Mutation trials on a minibinder against heme-degrading monooxygenase HmoA

The target is heme-degrading monooxygenase HmoA from Microbacteriaceae.

Target sequence: MPLEIAFIPVNGAHADRFAQAATVALTDIFPQAPGFIRGECRRGVERPDTFVLLLEWERLEDHTEGFVKSELFIRWVELTDGLIAGAPVVEHWESTSGRGSAEKALA

Starting binder sequence: KKKKKKGSKSSPKLLMKKLKRHIRMMKFLRRVIAKYMKMLAQSDEPDEAIAEMIMELREQLVLTKERYPKVEKEFEEAMKNA

Predicted complex (target, then binder):
Amino acid sequence: MPLEIAFIPVNGAHADRFAQAATVALTDIFPQAPGFIRGECRRGVERPDTFVLLLEWERLEDHTEGFVKSELFIRWVELTDGLIAGAPVVEHWESTSGRGSAEKALA
Amino acid sequence: KKKKKKGSKSSPKLLMKKLKRHIRMMKFLRRVIAKYMKMLAQSDEPDEAIAEMIMELREQLVLTKERYPKVEKEFEEAMKNA
């Protein structure tokens, strides 16, 4: 299950609008894509003009062949048009180890 | 063989709406591609992220064009059966 990490340049003047658009995408666009598992969007603390979109897919091809070639991709581009300051840098990361967590969810 | 297209009960008005939407999508994609092409031409250094975005958008434009004939064909068939 690869993790997609998209580094998205967003001018600070558009930060609130982009955060709202990302929320819409996370609730209404990505969940419709076959193979989408979960996602979130975060803003850089050290680099507040960079957002990261974290999307987990069942298979790499679900993003690179499925989503990118679907009408959902066009919806994403439309939703963010005018808000993104340049092309996102998109990477895919494989799990290599187990996961750790605090026990707060188990208590 | 009982081959029924699921959800093939679209009216001609709905199919025309889909056709107009596909045309609007193609116009939109061309505009966004042009925007990224301009960014690429203005860059002093190679920008792989911009180049990848342009490539993905161009592929999406091809796929959108392919969807247009299918929607048009469904509309023509709906008009025959109305």
């Amino acid at each position: 299950m690869p993790l997609e990490i998209a580094f998205i340049p967003v001018n600070g003047a558009h930060a609130d609008r982009f955060a709202q658009a990302a929320t819409v995408a996370l609730t209404d666009i990505f969940p419709q894509a076959p193979g989408f598992i979960r996602g979130e969007c975060r803003r850089g603390v050290e680099r507040p003009d960079t957002f990261v979109l974290l999307l987990e897919w069942e298979r790499l091809e679900d993003h690179t062949e499925g989503f990118v070639k679907s009408e959902l991709f066009i919806r994403w581009v439309e939703l963010t048009d005018g808000l993104i300051a340049g092309a996102p840098v998109v990477e895919h990361w494989e799990s290599t180890s187990g996961r750790g967590s605090a026990e707060k969810a188990l208590a | 063989k009982k081959k029924k297209k699921k959800g093939s009960k679209s009216s001609p008005k709905l199919l025309m709406k889909k056709l107009k939407r596909h045309i609007r999508m193609m116009k939109f994609l061309r505009r966004v591609i042009a925007k990224y092409m301009k960014m690429l031409a203005q860059s002093d250094e190679p920008d792989e992220a911009i180049a990848e975005m342009i490539m993905e958008l161009r592929e999406q434009l091809v796929l959108t064009k392919e969807r247009y004939p299918k929607v048009e064909k469904e509309f023509e068939e709906a008009m025959k059966n109305a």

All structures and binding outcomes here are computed, and none comes from a measurement.

Trial 1 applies V32F/A49D/Q60K to the starting binder, the first baseline. Binder V32 rests on target V77, and A49 on target A87 and V89. Q60 hydrogen-bonds to the target backbone at V68 and S70 and lies against K69, F73 and I74. Predicted affinity is much lower, and the variant has no reliable pose. Any of the mutations could be responsible: phenylalanine may crowd V77, aspartate puts a charge against nonpolar side chains, and lysine brings a positive charge near K69. The baseline stays.

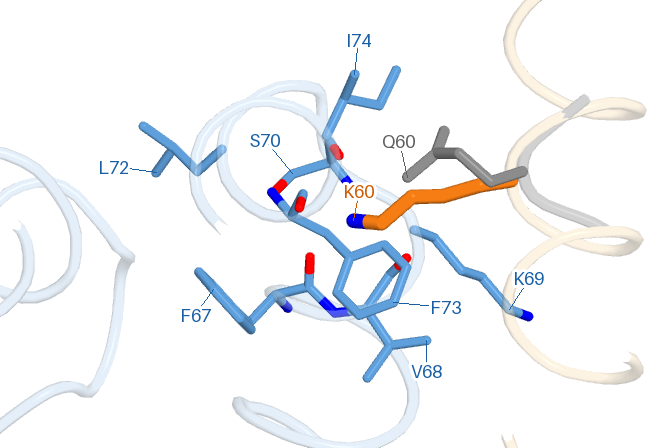
Binder Q60K, laid onto the earlier pose near target V68, K69, S70, F73 and I74, with the old side chain gray, the new one orange and target residues blue. Dashes in these pictures mark polar contacts in a single prediction; the description keeps to bonds found in a majority of the models.

Trial 2 makes the single mutation K35M in the binder's first helix, where the lysine forms a salt bridge with target D81. The variant underperforms badly in silico and is discarded. The model cannot place it with confidence. Methionine is roughly as long as lysine but uncharged, so the missing partner for D81 is the likely cause.

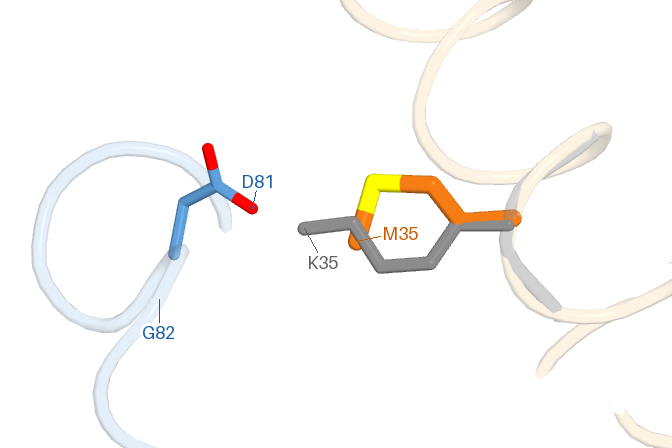
Binder K35M, laid onto the earlier pose beside target D81 and G82.

Trial 3 tests K35Y, replacing the same partner of target D81 with an aromatic residue. This is a far poorer predicted binder, again without a dependable pose, and it is set aside. Tyrosine can donate a hydrogen bond but cannot form a salt bridge. Together with the methionine result, this suggests that the position needs a positive charge.

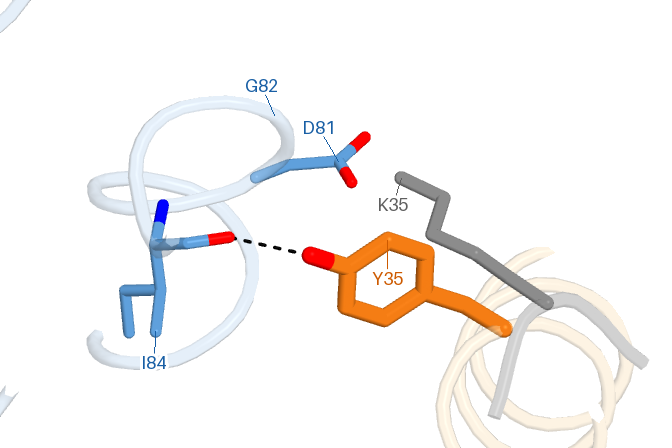
Binder K35Y with target D81, G82 and I84.

Trial 4 combines Y36M/A49V/I50W. All three original binder residues lie against A87 in a target loop, and A49 also reaches V89. The combination is expected to hurt considerably and is not kept. The pose shifts: M36 has no stable contact, V49 meets target V90, and W50 covers target A87 and P88. Binder M39 gains target G86 and A87, and M53 moves from P88 to F73. Farther away, binder R21 loses its salt bridge to target E71, and L29 leaves target I74. Reshaping this end of the interface may pull the other end out of register, though no single mutation can be blamed.

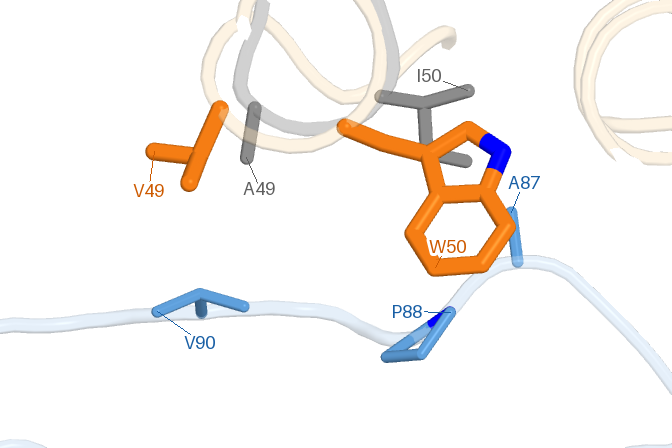
Binder A49V and I50W near target A87, P88 and V90, with the old binder laid onto the new pose.

Trial 5 introduces E59R in the binder's second helix. The glutamate lies along target K69 and forms a salt bridge with it. Predicted affinity is far lower, so the baseline is unchanged. No trustworthy pose emerges, but repulsion is a plausible explanation, since arginine puts a positive charge next to a lysine.

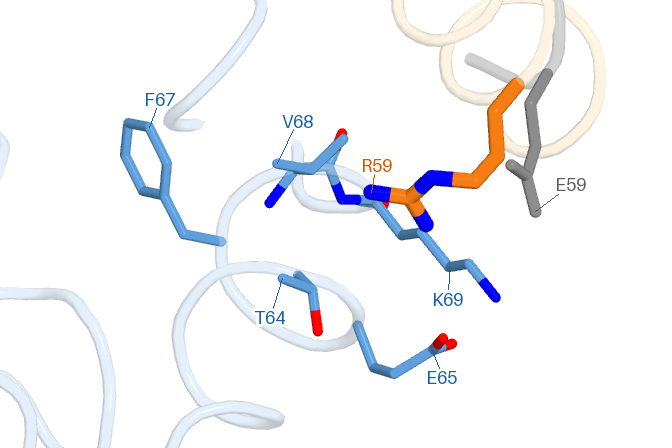
Binder E59R, laid onto the earlier pose near target T64, E65, V68 and K69.

Trial 6 applies M25D/E56D/L63A. Binder M25 sits against target E71 and I74, E56 against V68, and L63 against K69. The variant outperforms the baseline in silico by a wide margin and replaces it, carrying all three mutations forward. D25 keeps contact with I74 and forms a new salt bridge with target R75, although it is also near the like charge of E71. D56 still meets V68, while A63 only grazes K69. Binder F28 gains target I74, R21 comes close to the like-charged R75, and E59 loses its packing and salt bridge with K69. The new charge pair is an appealing explanation, but the shorter side chains on the second helix may also let it settle better, and the trial cannot separate these effects.

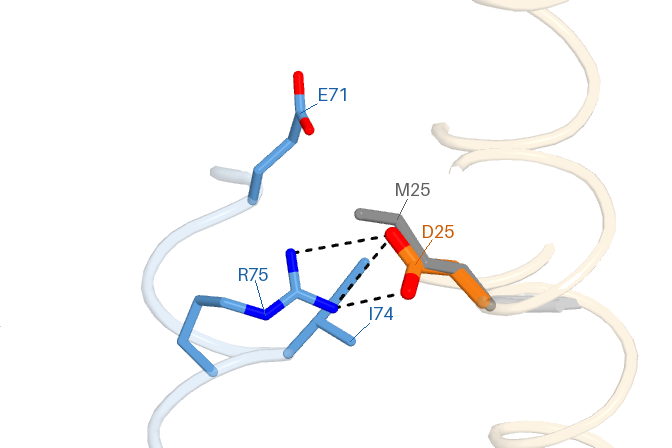
Binder M25D with target E71, I74 and R75.

Trial 7 tests E59D, at a binder position that now only brushes target K69. Predicted affinity is essentially unchanged, and E59 stays. The aspartate is just as marginal a contact. Either acid seems acceptable here, which suggests that the earlier arginine suffered from its own charge or bulk more than from the loss of a salt bridge.

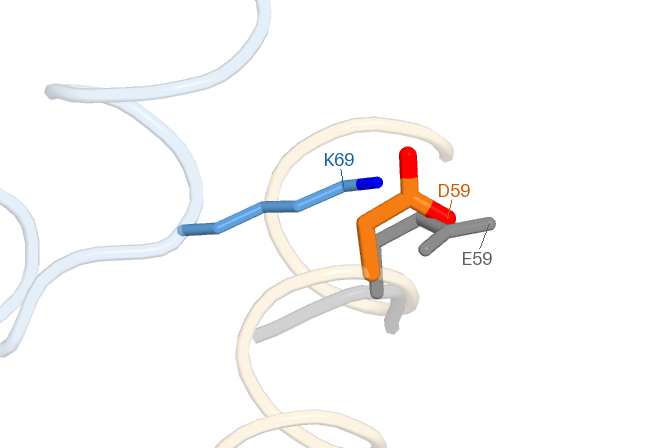
Binder E59D beside target K69.

Trial 8 makes the mutation Y36L, where the binder's tyrosine lies against target A87. The result is a much poorer predicted binder with no confident placement, and the tyrosine is retained. Leucine is hydrophobic but shorter and branched, so it may fail to cover the target loop as a flat ring does.

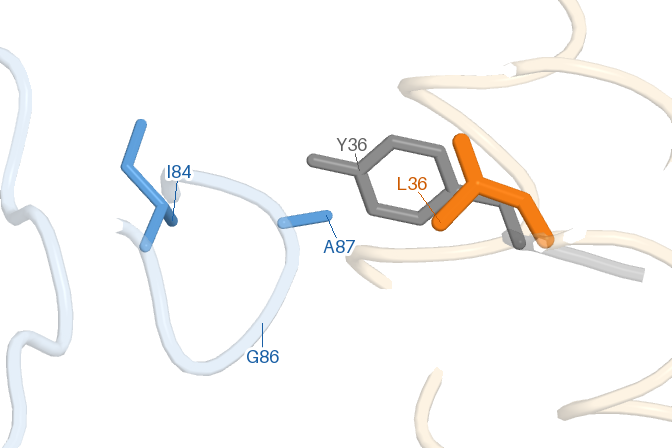
Binder Y36L, laid onto the earlier pose near target I84, G86 and A87.

Trial 9 combines K1Q/D25Q/K35R. Binder K1 has no lasting target contact. D25 pairs with target R75, touches I74 and sits near E71, while K35 pairs with target D81. The variant underperforms in silico and is dropped. Q1 remains free of the target, and R35 preserves the salt bridge to D81. Q25 hydrogen-bonds to E71 and keeps I74 but has no salt bridge to R75. Binder F28 also leaves I74, and R21 moves away from R75. Losing the pair with R75 is the likeliest cost, even with the repulsions eased, although an effect of R35 cannot be excluded.

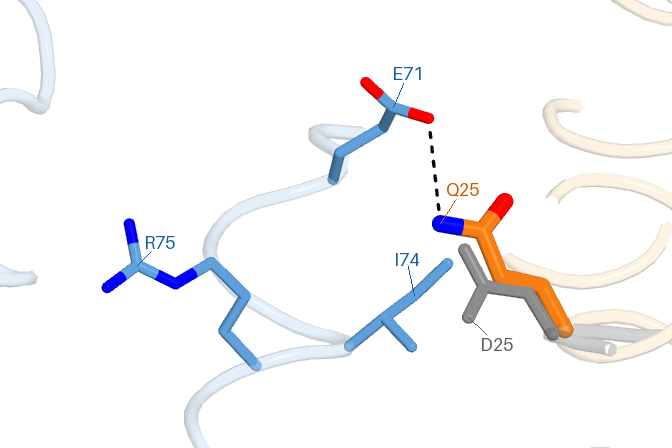
Binder D25Q with target E71, I74 and R75.

Trial 10 applies R24F/L57A/Q60A. Binder R24 sits near the like charge of target R75, and L57 rests on target F73 and V77. Q60 still hydrogen-bonds to the target backbone at V68 and S70 and contacts K69, F73 and I74. In silico the variant performs about as well as the baseline, which stays. F24 hardly reaches target E78, A57 only grazes F73, and A60 packs against F73. Binder H22, M53 and A63 gain contacts with target E71, A87 and K69 respectively, while Y36 leaves A87 and R67 leaves E71. So much change with so little net effect could mean that gains and losses cancel.

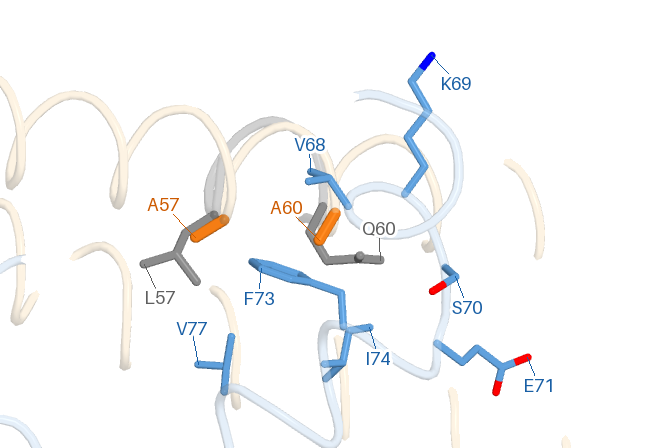
Binder Q60A and L57A near target V68, K69, F73, I74 and V77.

Trial 11 tries Q60H, replacing the binder glutamine that bonds to the backbone of target V68 and S70. The mutation is expected neither to help nor to hurt, and it is not adopted. Histidine keeps the hydrogen bond to V68 and lies against target K69, S70, F73 and I74. Binder M53 gains F73, but D25, F28 and L29 all lose I74. The ring appears to be a workable substitute for glutamine, perhaps at the price of holding the first helix off I74.

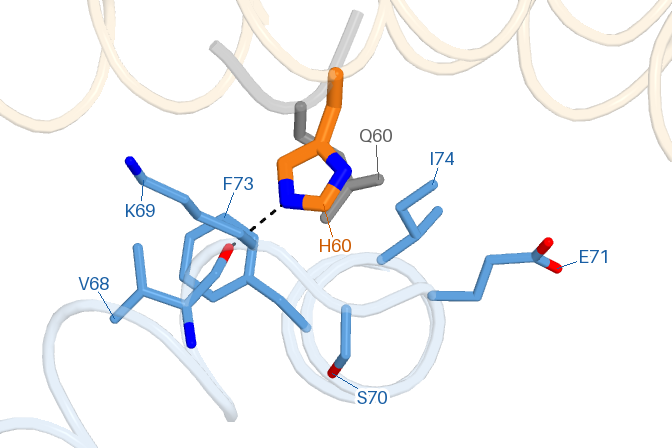
Binder Q60H with target V68, K69, S70, F73 and I74.

Trial 12 tests R21H. The binder's arginine forms a salt bridge with target E71 while lying near the positive R75. Predicted affinity is sharply lower, and the variant is discarded. With no reliable pose, the cause is uncertain. Histidine is shorter, stiffer and mostly neutral, so either its shape or the lost charge could matter.

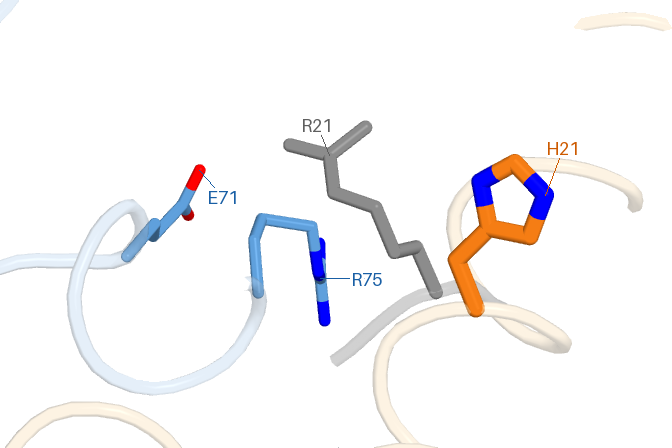
Binder R21H with target E71 and R75.

Trial 13 makes the mutation F28N. This binder phenylalanine spreads across I74, V77, E78 and D81 of the target. The variant underperforms heavily in silico, cannot be placed with any certainty, and is not kept. A small polar amide probably cannot replace the broad nonpolar surface that the ring lays along the target helix.

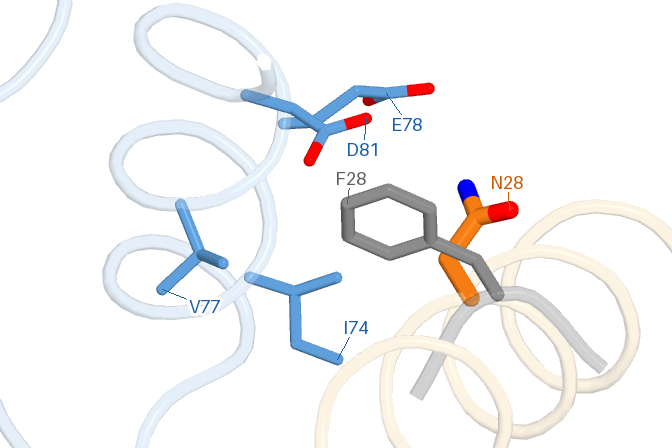
Binder F28N, laid onto the earlier pose near target I74, V77, E78 and D81.

Trial 14 tests Q60A alone, removing the binder side chain that bonds to the backbone of target V68 and S70 and touches K69, F73 and I74. This is a better predicted binder, and it becomes the baseline. A60 contacts only F73. Binder A63 now packs against target K69, while R67 loses its packing on target E71. The glutamine's hydrogen bonds seem dispensable: a methyl group may let the helix sit closer without the cost of burying a polar amide. The result also suggests that R24F, L57A or the two together offset this benefit in trial 10.

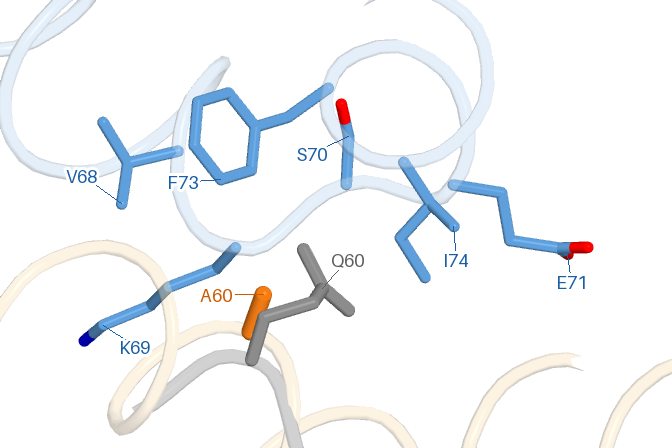
Binder Q60A with target V68, K69, S70, F73 and I74.

Trial 15 combines R24K/T64W/R67K. Binder R24 is near target R75, T64 just brushes target I74, and R67 hydrogen-bonds to the backbone of target K69. These mutations together are expected to hurt, and none is kept. K24 makes no steady contact, W64 lies across target S70, E71 and I74, and K67 barely reaches K69. Binder M53 also loses target P88. The tryptophan's added surface may not repay the lost backbone hydrogen bond, or its bulk may tilt the helix.

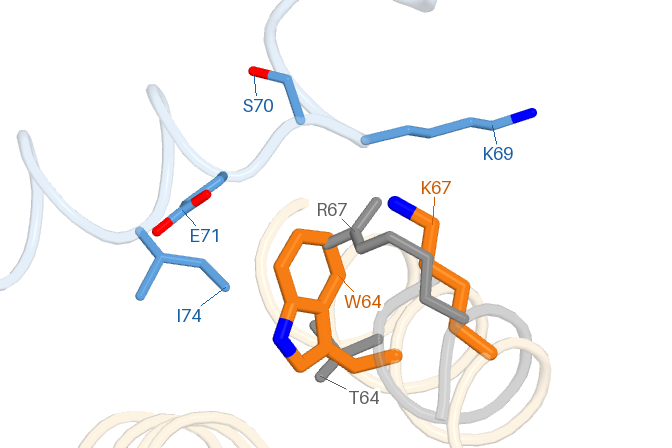
Binder T64W and R67K with target K69, S70, E71 and I74.

Trial 16 makes the conservative mutation I50L, at a binder residue resting on target A87. Predicted affinity holds level, and the isoleucine stays. Leucine keeps the same contact. Binder M53 shifts from target P88 to A87 and H22 gains target E71, while V32 leaves V77 and Y36 leaves A87. Either aliphatic shape seems adequate here.

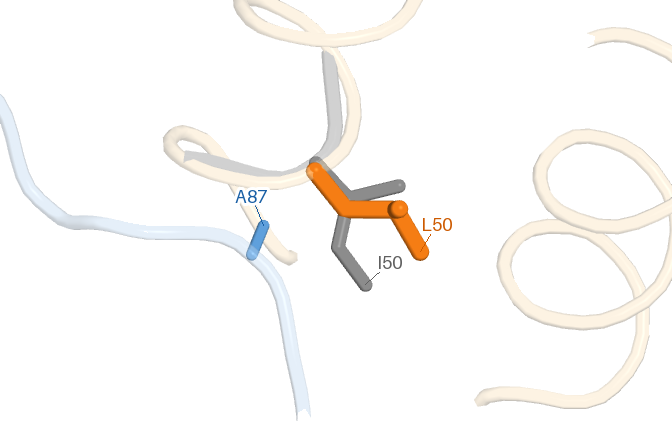
Binder I50L beside target A87.

Trial 17 tests R21M, replacing the binder arginine that pairs with target E71 and sits near R75. The variant is a comparable predicted binder, so the baseline stands. Methionine only skims R75 and forms no salt bridge. Losing the attraction to E71 may be balanced by relief from the repulsion with R75. Lost charge alone is therefore unlikely to explain the histidine result, which came on the previous baseline. A long, flexible side chain may matter more, but the contacts do not settle this.

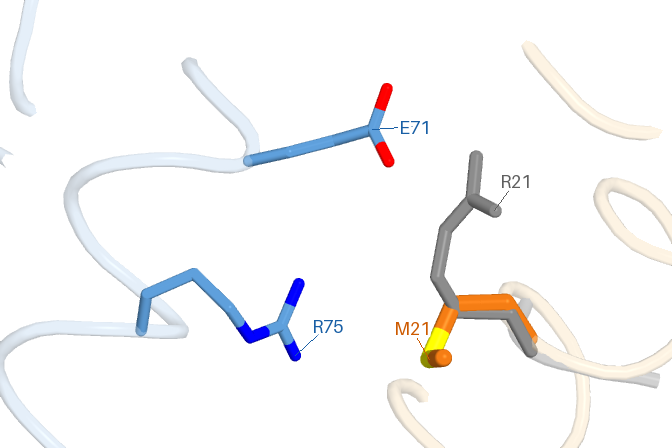
Binder R21M with target E71 and R75.

Trial 18 introduces M53F, where the binder's methionine lies on target P88. There is no appreciable change in predicted affinity, and M53 is retained. The ring covers both A87 and P88, and binder Y36 gains target G86. However, binder V32 loses target V77 and A49 loses A87, so the larger residue probably redistributes packing without improving it.

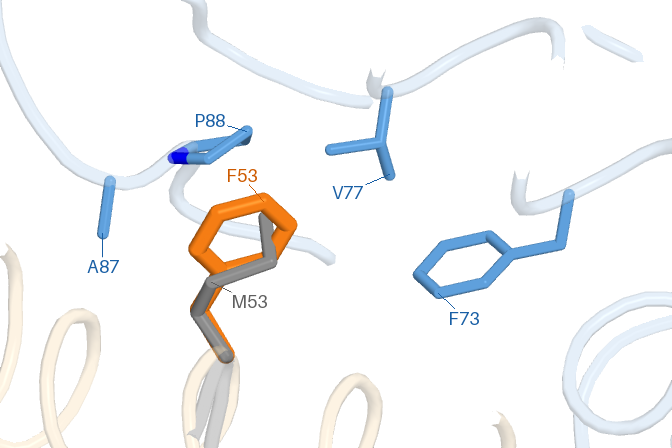
Binder M53F with target F73, V77, A87 and P88.

The best design overall is the baseline from trial 14, which carries M25D/E56D/Q60A/L63A. Its modelled interface is confident, and its predicted affinity is much higher than that of the starting binder.

Final binder sequence: KKKKKKGSKSSPKLLMKKLKRHIRDMKFLRRVIAKYMKMLAQSDEPDEAIAEMIMDLREALVATKERYPKVEKEFEEAMKNA

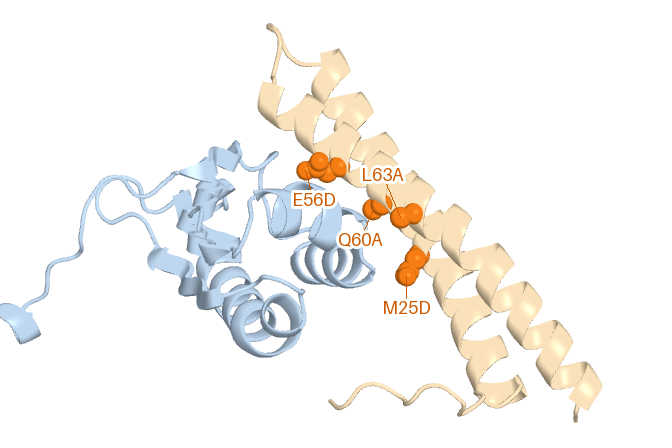
The whole final complex, with the target pale blue, the binder pale orange and the side chains that differ from the start shown as orange spheres.

The predictions favor two binder helices that cover the target's nonpolar F73, I74 and V77 and the loop at A87 and P88, with matched charges around them. On the first helix, they favor a large hydrophobic residue such as F28, supported by L29 and V32, and the ring of Y36 by the loop. They also favor a positive residue at 35 for target D81 and, less certainly, an acid at 25 for target R75. Position 21 accepts arginine or methionine.

On the second helix, the predictions favor alanine at 60 against target F73. D56 and A63 belong to the largest predicted gain, though neither is tested alone, and R67 seems worth keeping for its bond to the backbone of target K69. Position 50 tolerates isoleucine or leucine, and 53 methionine or phenylalanine. The changes to avoid are an uncharged residue at 35, a small polar one at 28, leucine at 36, histidine at 21, arginine at 59 beside target K69, and reshaping several residues against target A87 at once.